Designing a minibinder for a DUF2513 domain-containing protein from Coriobacteriia

Target sequence: MTRDYDTMRTVLAIVAANDGPTSYGDFISVRDEAALKRELARLEADGLIESTIEFQDGSGICLGGEISGLTPEGREFFRLIENDRVWALVSRTLDSAGIDVSYPLLKEVSEEIVKRYVIGFIPDM

Starting binder: MSSEEKFIIDMAEELSEELKKYSKSGDPDGLRKVFVQMLAMFAFVKNPELAELLKKYIKYFYKVINQ

A model of the two together, with the target as the first chain:
Amino acid sequence: MTRDYDTMRTVLAIVAANDGPTSYGDFISVRDEAALKRELARLEADGLIESTIEFQDGSGICLGGEISGLTPEGREFFRLIENDRVWALVSRTLDSAGIDVSYPLLKEVSEEIVKRYVIGFIPDM
Amino acid sequence: MSSEEKFIIDMAEELSEELKKYSKSGDPDGLRKVFVQMLAMFAFVKNPELAELLKKYIKYFYKVINQ
């Protein structure tokens, strides 16, 4: 399944905003539960969150657990994409190109877009 | 020459160099860097003809680096 970039960012934002552990119930605002579960698994596999949340095979019922927080890598990545204008550029670019990229490539693309966004803000030199 | 046209010319030159390195080493790192630059330019490109050209290059590189 193609990564759901808006769901991914929403998960990172909710985790970043909590002072303590994040439970599965903290994601009640995420309407697409299937996308939420996929992005939780992907974020853990990419090393961006520290999670013990598990789901029952077949039923998909949450068996418990929690997200203790963003990893150092996850915090660094979220800082790149927490700005809404940057995020719109990143997510729309990948959607418009019709490709799905791994996390390392997503981070590199995000870094480059941030650099160009800053350069575009500077008046003509 | 427009900044968008200059970018595409510079990328074509870099592409040629990175394709040579990849054919010799099998290491896709240079192609990946070119790919990142193309995606970042695609985010800001205004000329629709250049946007379509970039999208074609992006899709080509995506296939190459995921093989």
């Amino acid at each position: 399944m193609t990564r759901d970039y808006d769901t991914m960012r929403t998960v990172l934002a909710i985790v970043a905003a909590n002072d303590g552990p994040t439970s599965y119930g903290d994601f009640i605002s995420v309407r697409d539960e299937a996308a939420l579960k996929r992005e939780l698994a992907r974020l853990e596999a990419d090393g961006l969150i520290e999670s013990t949340i598990e789901f029952q095979d077949g039923s998909g019922i949450c068996l418990g657990g929690e997200i203790s927080g963003l990893t150092p890598e996850g915090r660094e990545f979220f800082r790149l994409i927490e700005n809404d204008r940057v995020w719109a550029l990143v997510s729309r670019t990948l959607d418009s190109a019709g490709i799905d990229v791994s996390y390392p490539l997503l981070k590199e693309v995000s870094e480059e877009i941030v650099k160009r966004y800053v350069i575009g803000f500077i008046p003509d030199m | 020459m427009s900044s968008e046209e200059k970018f595409i010319i510079d990328m074509a030159e870099e592409l040629s160099e990175e394709l040579k390195k990849y054919s010799k080493s099998g290491d896709p790192d240079g192609l990946r860097k070119v790919f990142v630059q193309m995606l970042a330019m695609f985010a800001f490109v205004k000329n629709p003809e250049l946007a379509e050209l970039l999208k074609k290059y992006i899709k080509y590189f995506y296939k190459v680096i995921n093989q």

All structures and binding outcomes here are computed, not measured.

Problem 1. Evaluate Val36→Phe in the starting binder, the first parent: is the predicted binding better, worse or equivalent? Solution. Far worse, and no reliable complex emerges. Val36, on binder helix 2, sits against target Glu108, Val109 and Glu112, where an aromatic ring probably lacks room.

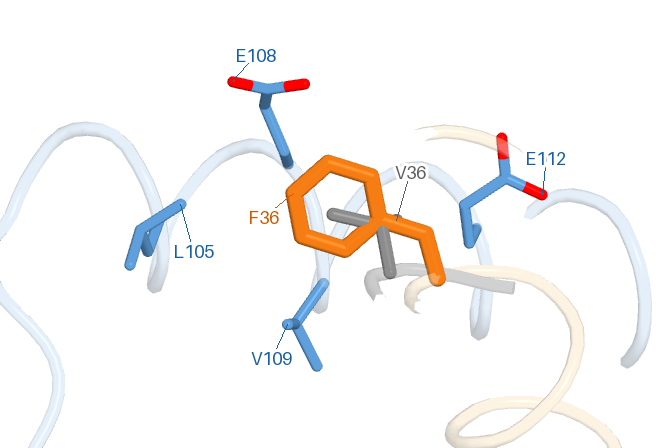
Val36→Phe beside target Glu108, Val109 and Glu112, with the old side chain gray, the new one orange and target residues blue. The close-ups each come from a single predicted structure, whose polar contacts are dashed; the text goes by what most predictions agree on, which may be fewer bonds.

Problem 2. Judge the mutant with Ala40→Ile, Phe42→Ile and Lys55→Met: does predicted binding drop? Solution. Yes, it drops. Ile40 trades target Arg116 for Ile113, Ile42 loses target Ala97, and Met55, on helix 3, cannot make lysine's hydrogen bond to the target's Ser96 backbone. Binder Gln37 also loses its hydrogen bonds to target Glu112 and Arg116, perhaps because of the added bulk at 40.

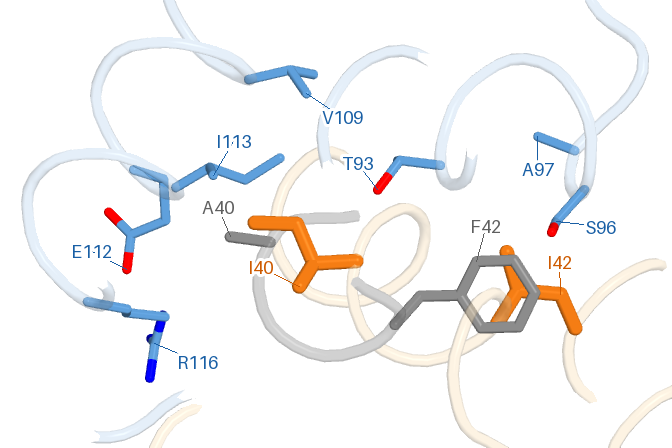
Ala40→Ile and Phe42→Ile near target Ser96, Ala97, Glu112, Ile113 and Arg116.

Problem 3. Is Ala43→His tolerated without loss of predicted affinity? Solution. No, much is lost, and the mutant finds no convincing placement. The alanine methyl rests against target Thr93 and Ile113, a spot that seems too tight for a polar ring.

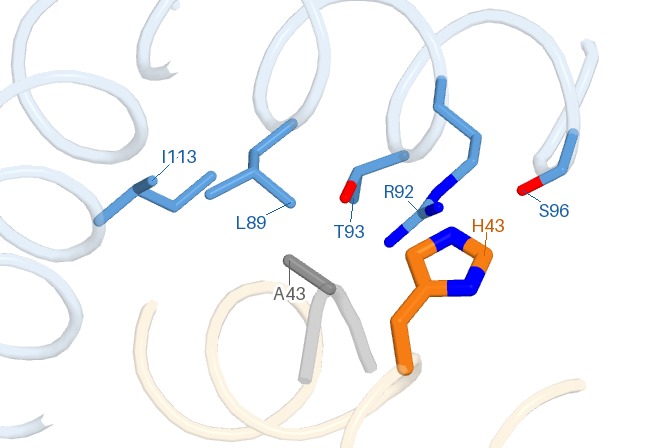
Ala43→His beside target Thr93 and Ile113.

Problem 4. Evaluate Gln37→Glu, Phe42→Asn and Phe44→Leu: better, worse or equivalent in the model? Solution. About equivalent, so the parent stays. Glu37 gives up hydrogen bonds and puts negative charge near target Glu112. Leu44 keeps target Leu89 and Arg116 but loses Ile113 and Tyr117. Asn42 replaces ring packing with hydrogen bonds to target Thr93 and Ser96, which may compensate.

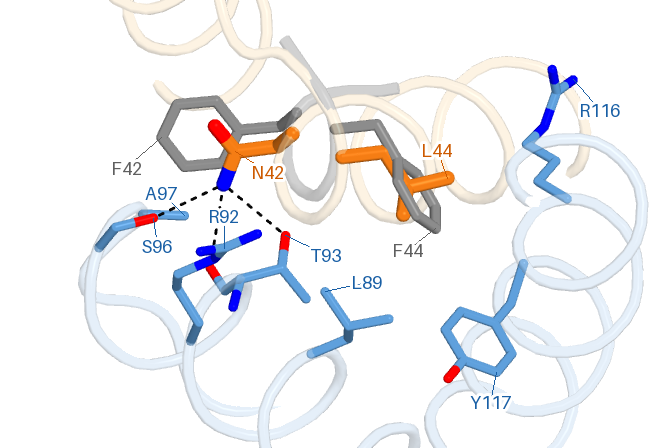
Phe44→Leu and Phe42→Asn near target Leu89, Thr93, Ser96 and Arg116.

Problem 5. Judge Ala40→Gly, Phe44→Met and Tyr62→Phe together: does computed binding drop? Solution. No, it holds roughly steady, and the parent is kept. Gly40 only grazes the target, Met44 retains target Arg116 and Tyr117, and binder Gln37 loses its hydrogen bonds. Phe62, on helix 3, lacks tyrosine's hydrogen bond to the target's Asp100 backbone but adds packing with Val101. These changes may cancel.

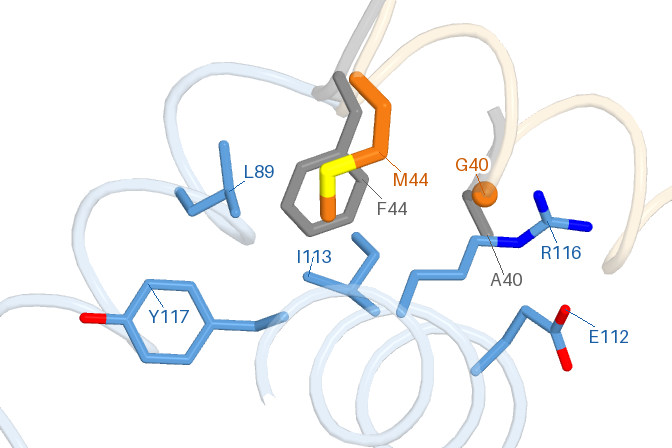
Phe44→Met and Ala40→Gly near target Glu112, Ile113, Arg116 and Tyr117.

Problem 6. Is Phe44→Met alone tolerated without loss of predicted affinity? Solution. Yes, it even improves, and this mutant becomes the parent. Methionine gives up target Leu89 but keeps Ile113, Arg116 and Tyr117. Binder Phe42 gains target Thr93 and binder Ile58 gains Ala97, though Lys55 loses its hydrogen bond. A flexible side chain may let the helices settle better, but the contacts alone do not explain the gain.

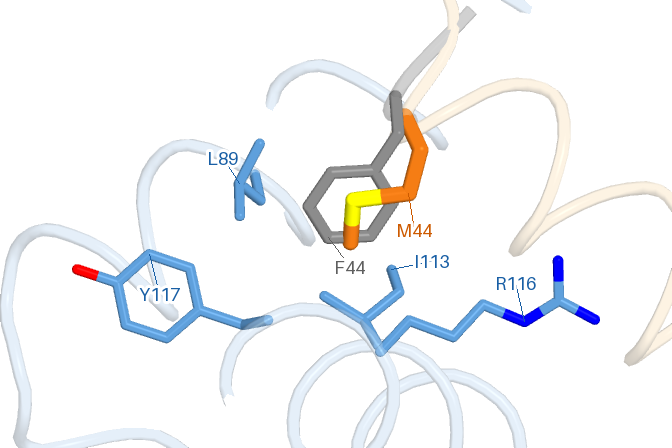
Phe44→Met beside target Leu89, Ile113, Arg116 and Tyr117.

Problem 7. Evaluate Met11→Glu, Leu39→Phe and Ala40→Gly: is the expected binding better, worse or equivalent? Solution. Better, and all three pass into the new parent. Leu39 touches target Ile99 and Val109, whereas Phe39 spans Thr93, Leu94, Ala97, Val109 and Ile113. Gly40 makes only glancing contact, and position 11, on helix 1, makes no lasting contact before or after. Fuller filling of this largely hydrophobic groove is the likeliest cause, although no substitution is isolated.

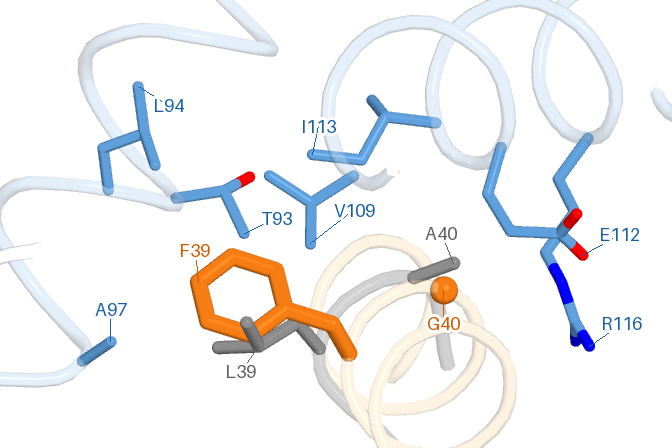
Leu39→Phe and Ala40→Gly near target Thr93, Leu94, Val109, Glu112 and Ile113.

Problem 8. Judge Phe35→Ile, Phe39→Arg, Phe42→Asn and Tyr62→Leu: does predicted binding drop? Solution. Yes, steeply, with no trustworthy complex. Aromatic packing is removed throughout, including that of Phe35 on target Ile99, Leu105 and Val109, and leucine cannot hydrogen-bond to the target's Asp100 backbone. Arg39 would bring charge into the hydrophobic groove, a plausible culprit among several.

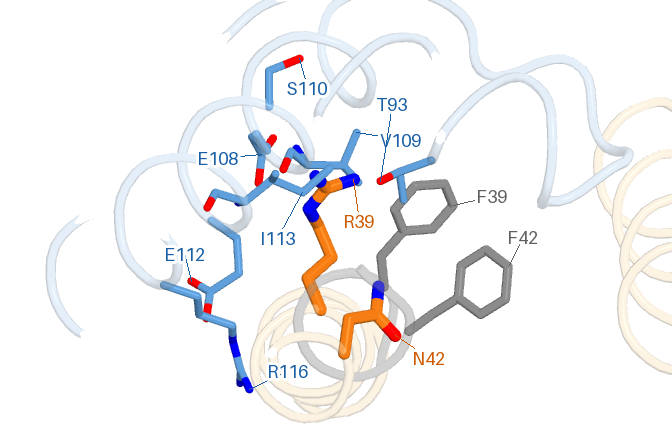
Phe39→Arg and Phe42→Asn, overlaid on the parent's pose, near target Thr93, Val109 and Ile113.

Problem 9. Are Arg32→Lys, Phe39→Leu and Ile65→Thr tolerated without loss of modelled affinity? Solution. No, affinity falls. Lys32 preserves the salt bridge to target Glu108, and Thr65 gives up only a faint touch on target Leu105. Leu39 regains target Ile99 but loses Thr93, Ala97 and Ile113, which supports the case for phenylalanine without proving it.

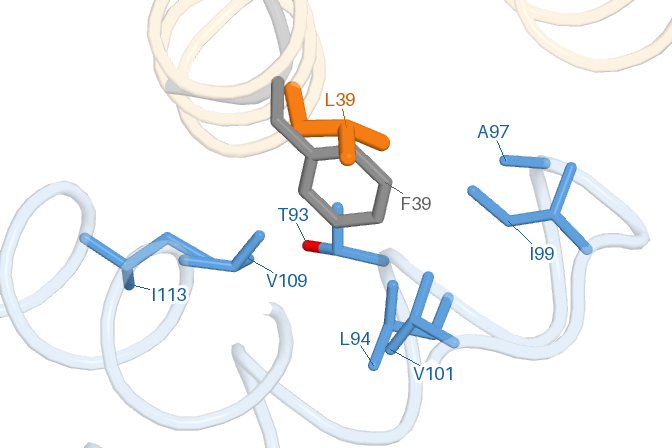
Phe39→Leu among target Thr93, Leu94, Ile99, Val109 and Ile113.

Problem 10. Evaluate Phe35→Trp, Val36→Leu and Phe42→Leu: better, worse or equivalent by prediction? Solution. Far worse. Trp35 keeps the same partners, but Leu36 loses target Glu112, Leu42 loses Ser96, and binder Phe39 slips off target Ile113. These modest losses hardly account for so large a decline, though extra bulk at 35 and 36 may unseat helix 2.

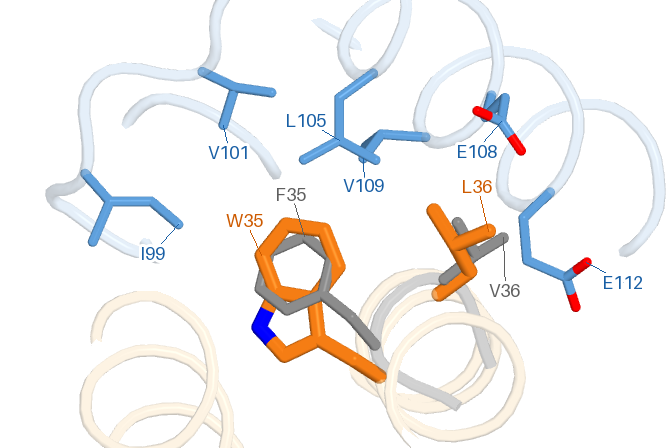
Phe35→Trp and Val36→Leu near target Ile99, Leu105, Glu108 and Val109.

Problem 11. Judge Val36→Gln, Gln37→Lys, Phe39→Leu and Gly40→Gln: does expected binding drop? Solution. Yes, sharply, and the model cannot place the mutant reliably. Long polar side chains replace small ones facing target Glu112, the groove loses its ring, and Lys37 puts positive charge where glutamine hydrogen-bonds to target Arg116. Any of these could contribute.

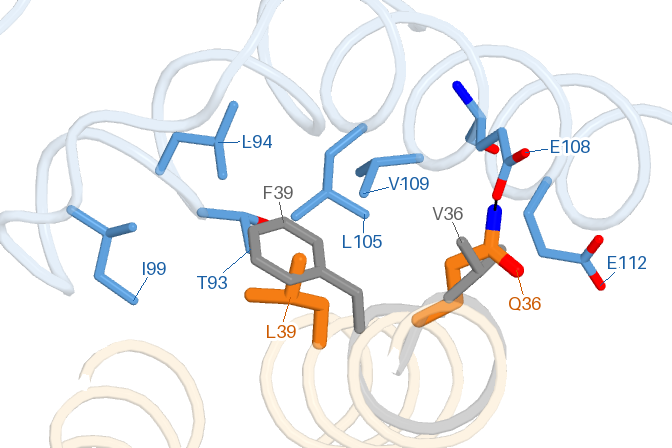
Phe39→Leu and Val36→Gln near target Leu94, Glu108, Val109 and Glu112.

Problem 12. Are Gln37→His, Phe39→Ile and Met44→Trp tolerated without loss of predicted affinity? Solution. No, the loss is large. His37 keeps the hydrogen bond to target Arg116, and Trp44 lies against Arg116 and Tyr117. Ile39, however, retains only target Val109, so an underfilled groove is the leading suspect.

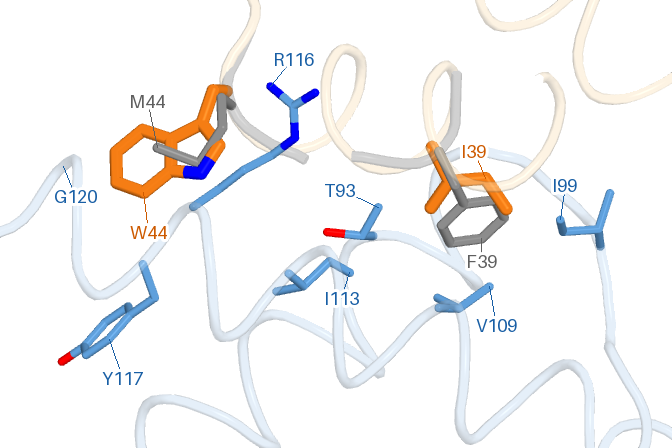
Phe39→Ile and Met44→Trp near target Val109, Ile113, Arg116 and Tyr117.

Problem 13. Evaluate Phe7→Arg, Lys24→Ala, Lys55→Ala and Tyr62→His: is the computed binding better, worse or equivalent? Solution. Better, and all four are carried into the new parent. Positions 7 and 24, on helix 1, have no lasting target contact in either form. Ala55 rests on target Ser96, replacing a backbone hydrogen bond there and contact with Ala97, which binder Ile58 picks up. His62, like tyrosine, touches target Ile99 and hydrogen-bonds to the Asp100 backbone. The contacts offer no clear reason for the gain.

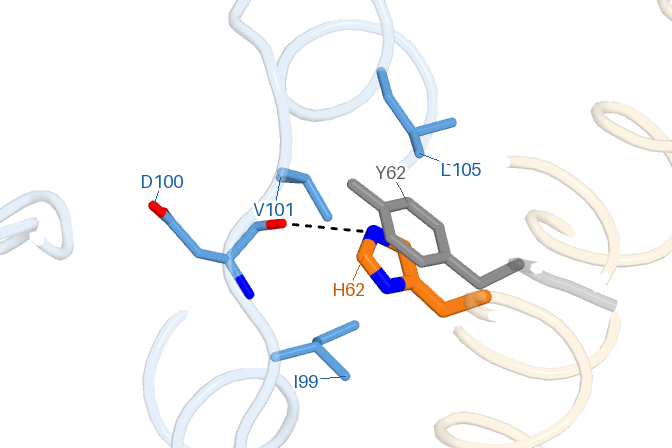
Tyr62→His beside target Ile99, Asp100 and Val101.

Problem 14. Judge Phe39→Asn, Phe42→Glu, Ala43→Leu and His62→Tyr: does modelled binding drop? Solution. Yes, greatly, and no dependable pose remains. Tyr62 restores a residue that earlier parents carry, so suspicion falls on helix 2. Asn39 is small and polar for the groove, Glu42 removes a ring from target Arg92, Thr93 and Ser96, and Leu43 probably crowds target Leu89 and Ile113.

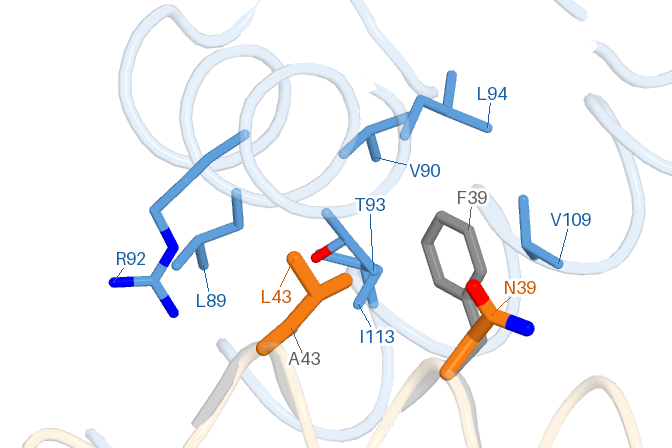
Ala43→Leu and Phe39→Asn, overlaid on the parent's pose, near target Leu89, Thr93, Leu94 and Ile113.

Problem 15. Are Arg32→Tyr, Phe35→Leu, Ala55→Gly and Lys59→Arg tolerated without loss of expected affinity? Solution. No, it falls a long way. Tyr32 exchanges the salt bridge to target Glu108 for packing and a hydrogen bond to the Leu105 backbone. Leu35 loses target Ile99 and Val109, Gly55 leaves Ser96, and Arg59 trades Ile99 for a hydrogen bond to the Ala97 backbone. The new hydrogen bonds apparently cannot replace the lost charge pairing and packing.

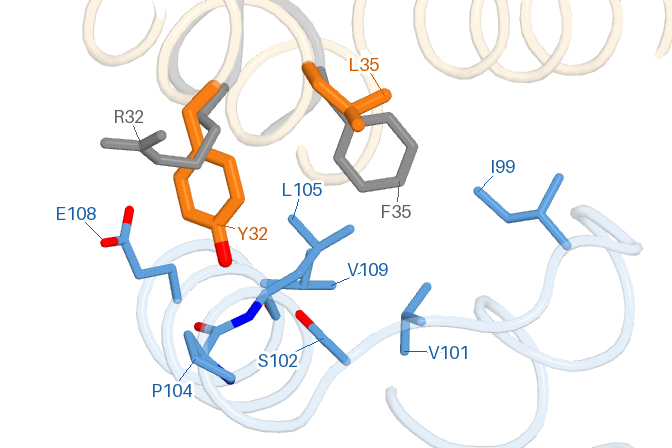
Phe35→Leu and Arg32→Tyr near target Ile99, Leu105, Glu108 and Val109.

Problem 16. Evaluate Phe39→Tyr, Ala43→Asp, Lys59→Arg and Ile65→Leu: is the predicted binding better, worse or equivalent? Solution. Far worse, with no credible complex. Tyr39 would push a hydroxyl into the groove, and Asp43 would set a charge against target Leu89 and Ile113. Both seem costlier than the conservative substitutions at 59, beside target Ile99, and 65, which only brushes Leu105.

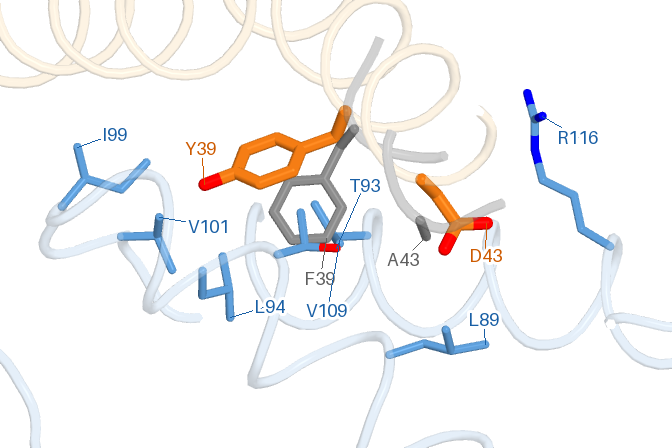
Phe39→Tyr and Ala43→Asp, overlaid on the parent's pose, near target Leu89, Thr93, Leu94 and Val109.

The best design is the mutant from Problem 13, which combines the substitutions of Problems 6, 7 and 13. It has a confidently modelled interface and is predicted to bind far better than the starting binder.

Final binder: MSSEEKRIIDEAEELSEELKKYSASGDPDGLRKVFVQMFGMFAMVKNPELAELLAKYIKYFHKVINQ

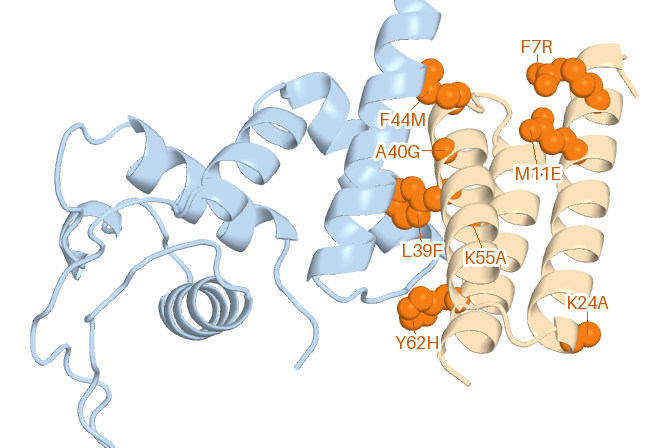
The whole final complex, with the target pale blue, the binder pale orange and side chains that differ from the start as orange spheres.

The predictions favor a mostly hydrophobic face on binder helix 2. At its center, Phe39 fills the groove formed by target Val90, Thr93, Leu94, Val109 and Ile113, with Phe35 alongside on Ile99, Leu105 and Val109. Small residues suit the neighboring binder positions: valine at 36, glycine or alanine at 40, and alanine at 43. Methionine is preferred to phenylalanine at 44, against target Arg116, while Phe42 covers target Arg92, Thr93 and Ser96 but appears less essential.

Around this core, the favored designs keep a positive residue at binder position 32 for target Glu108, and Gln37 hydrogen-bonded to target Arg116. On binder helix 3, Ala55, Ile58 and Lys59 lie along target Ser96, Ala97 and Ile99, and histidine or tyrosine at 62 hydrogen-bonds to the Asp100 backbone.

The predictions argue against added bulk at 36 and 43, where single substitutions are enough to disrupt the modelled complex. On the weaker evidence of combined substitutions, they also disfavor large residues at 40, charge at 39 or 43, and replacing either Phe35 or Phe39.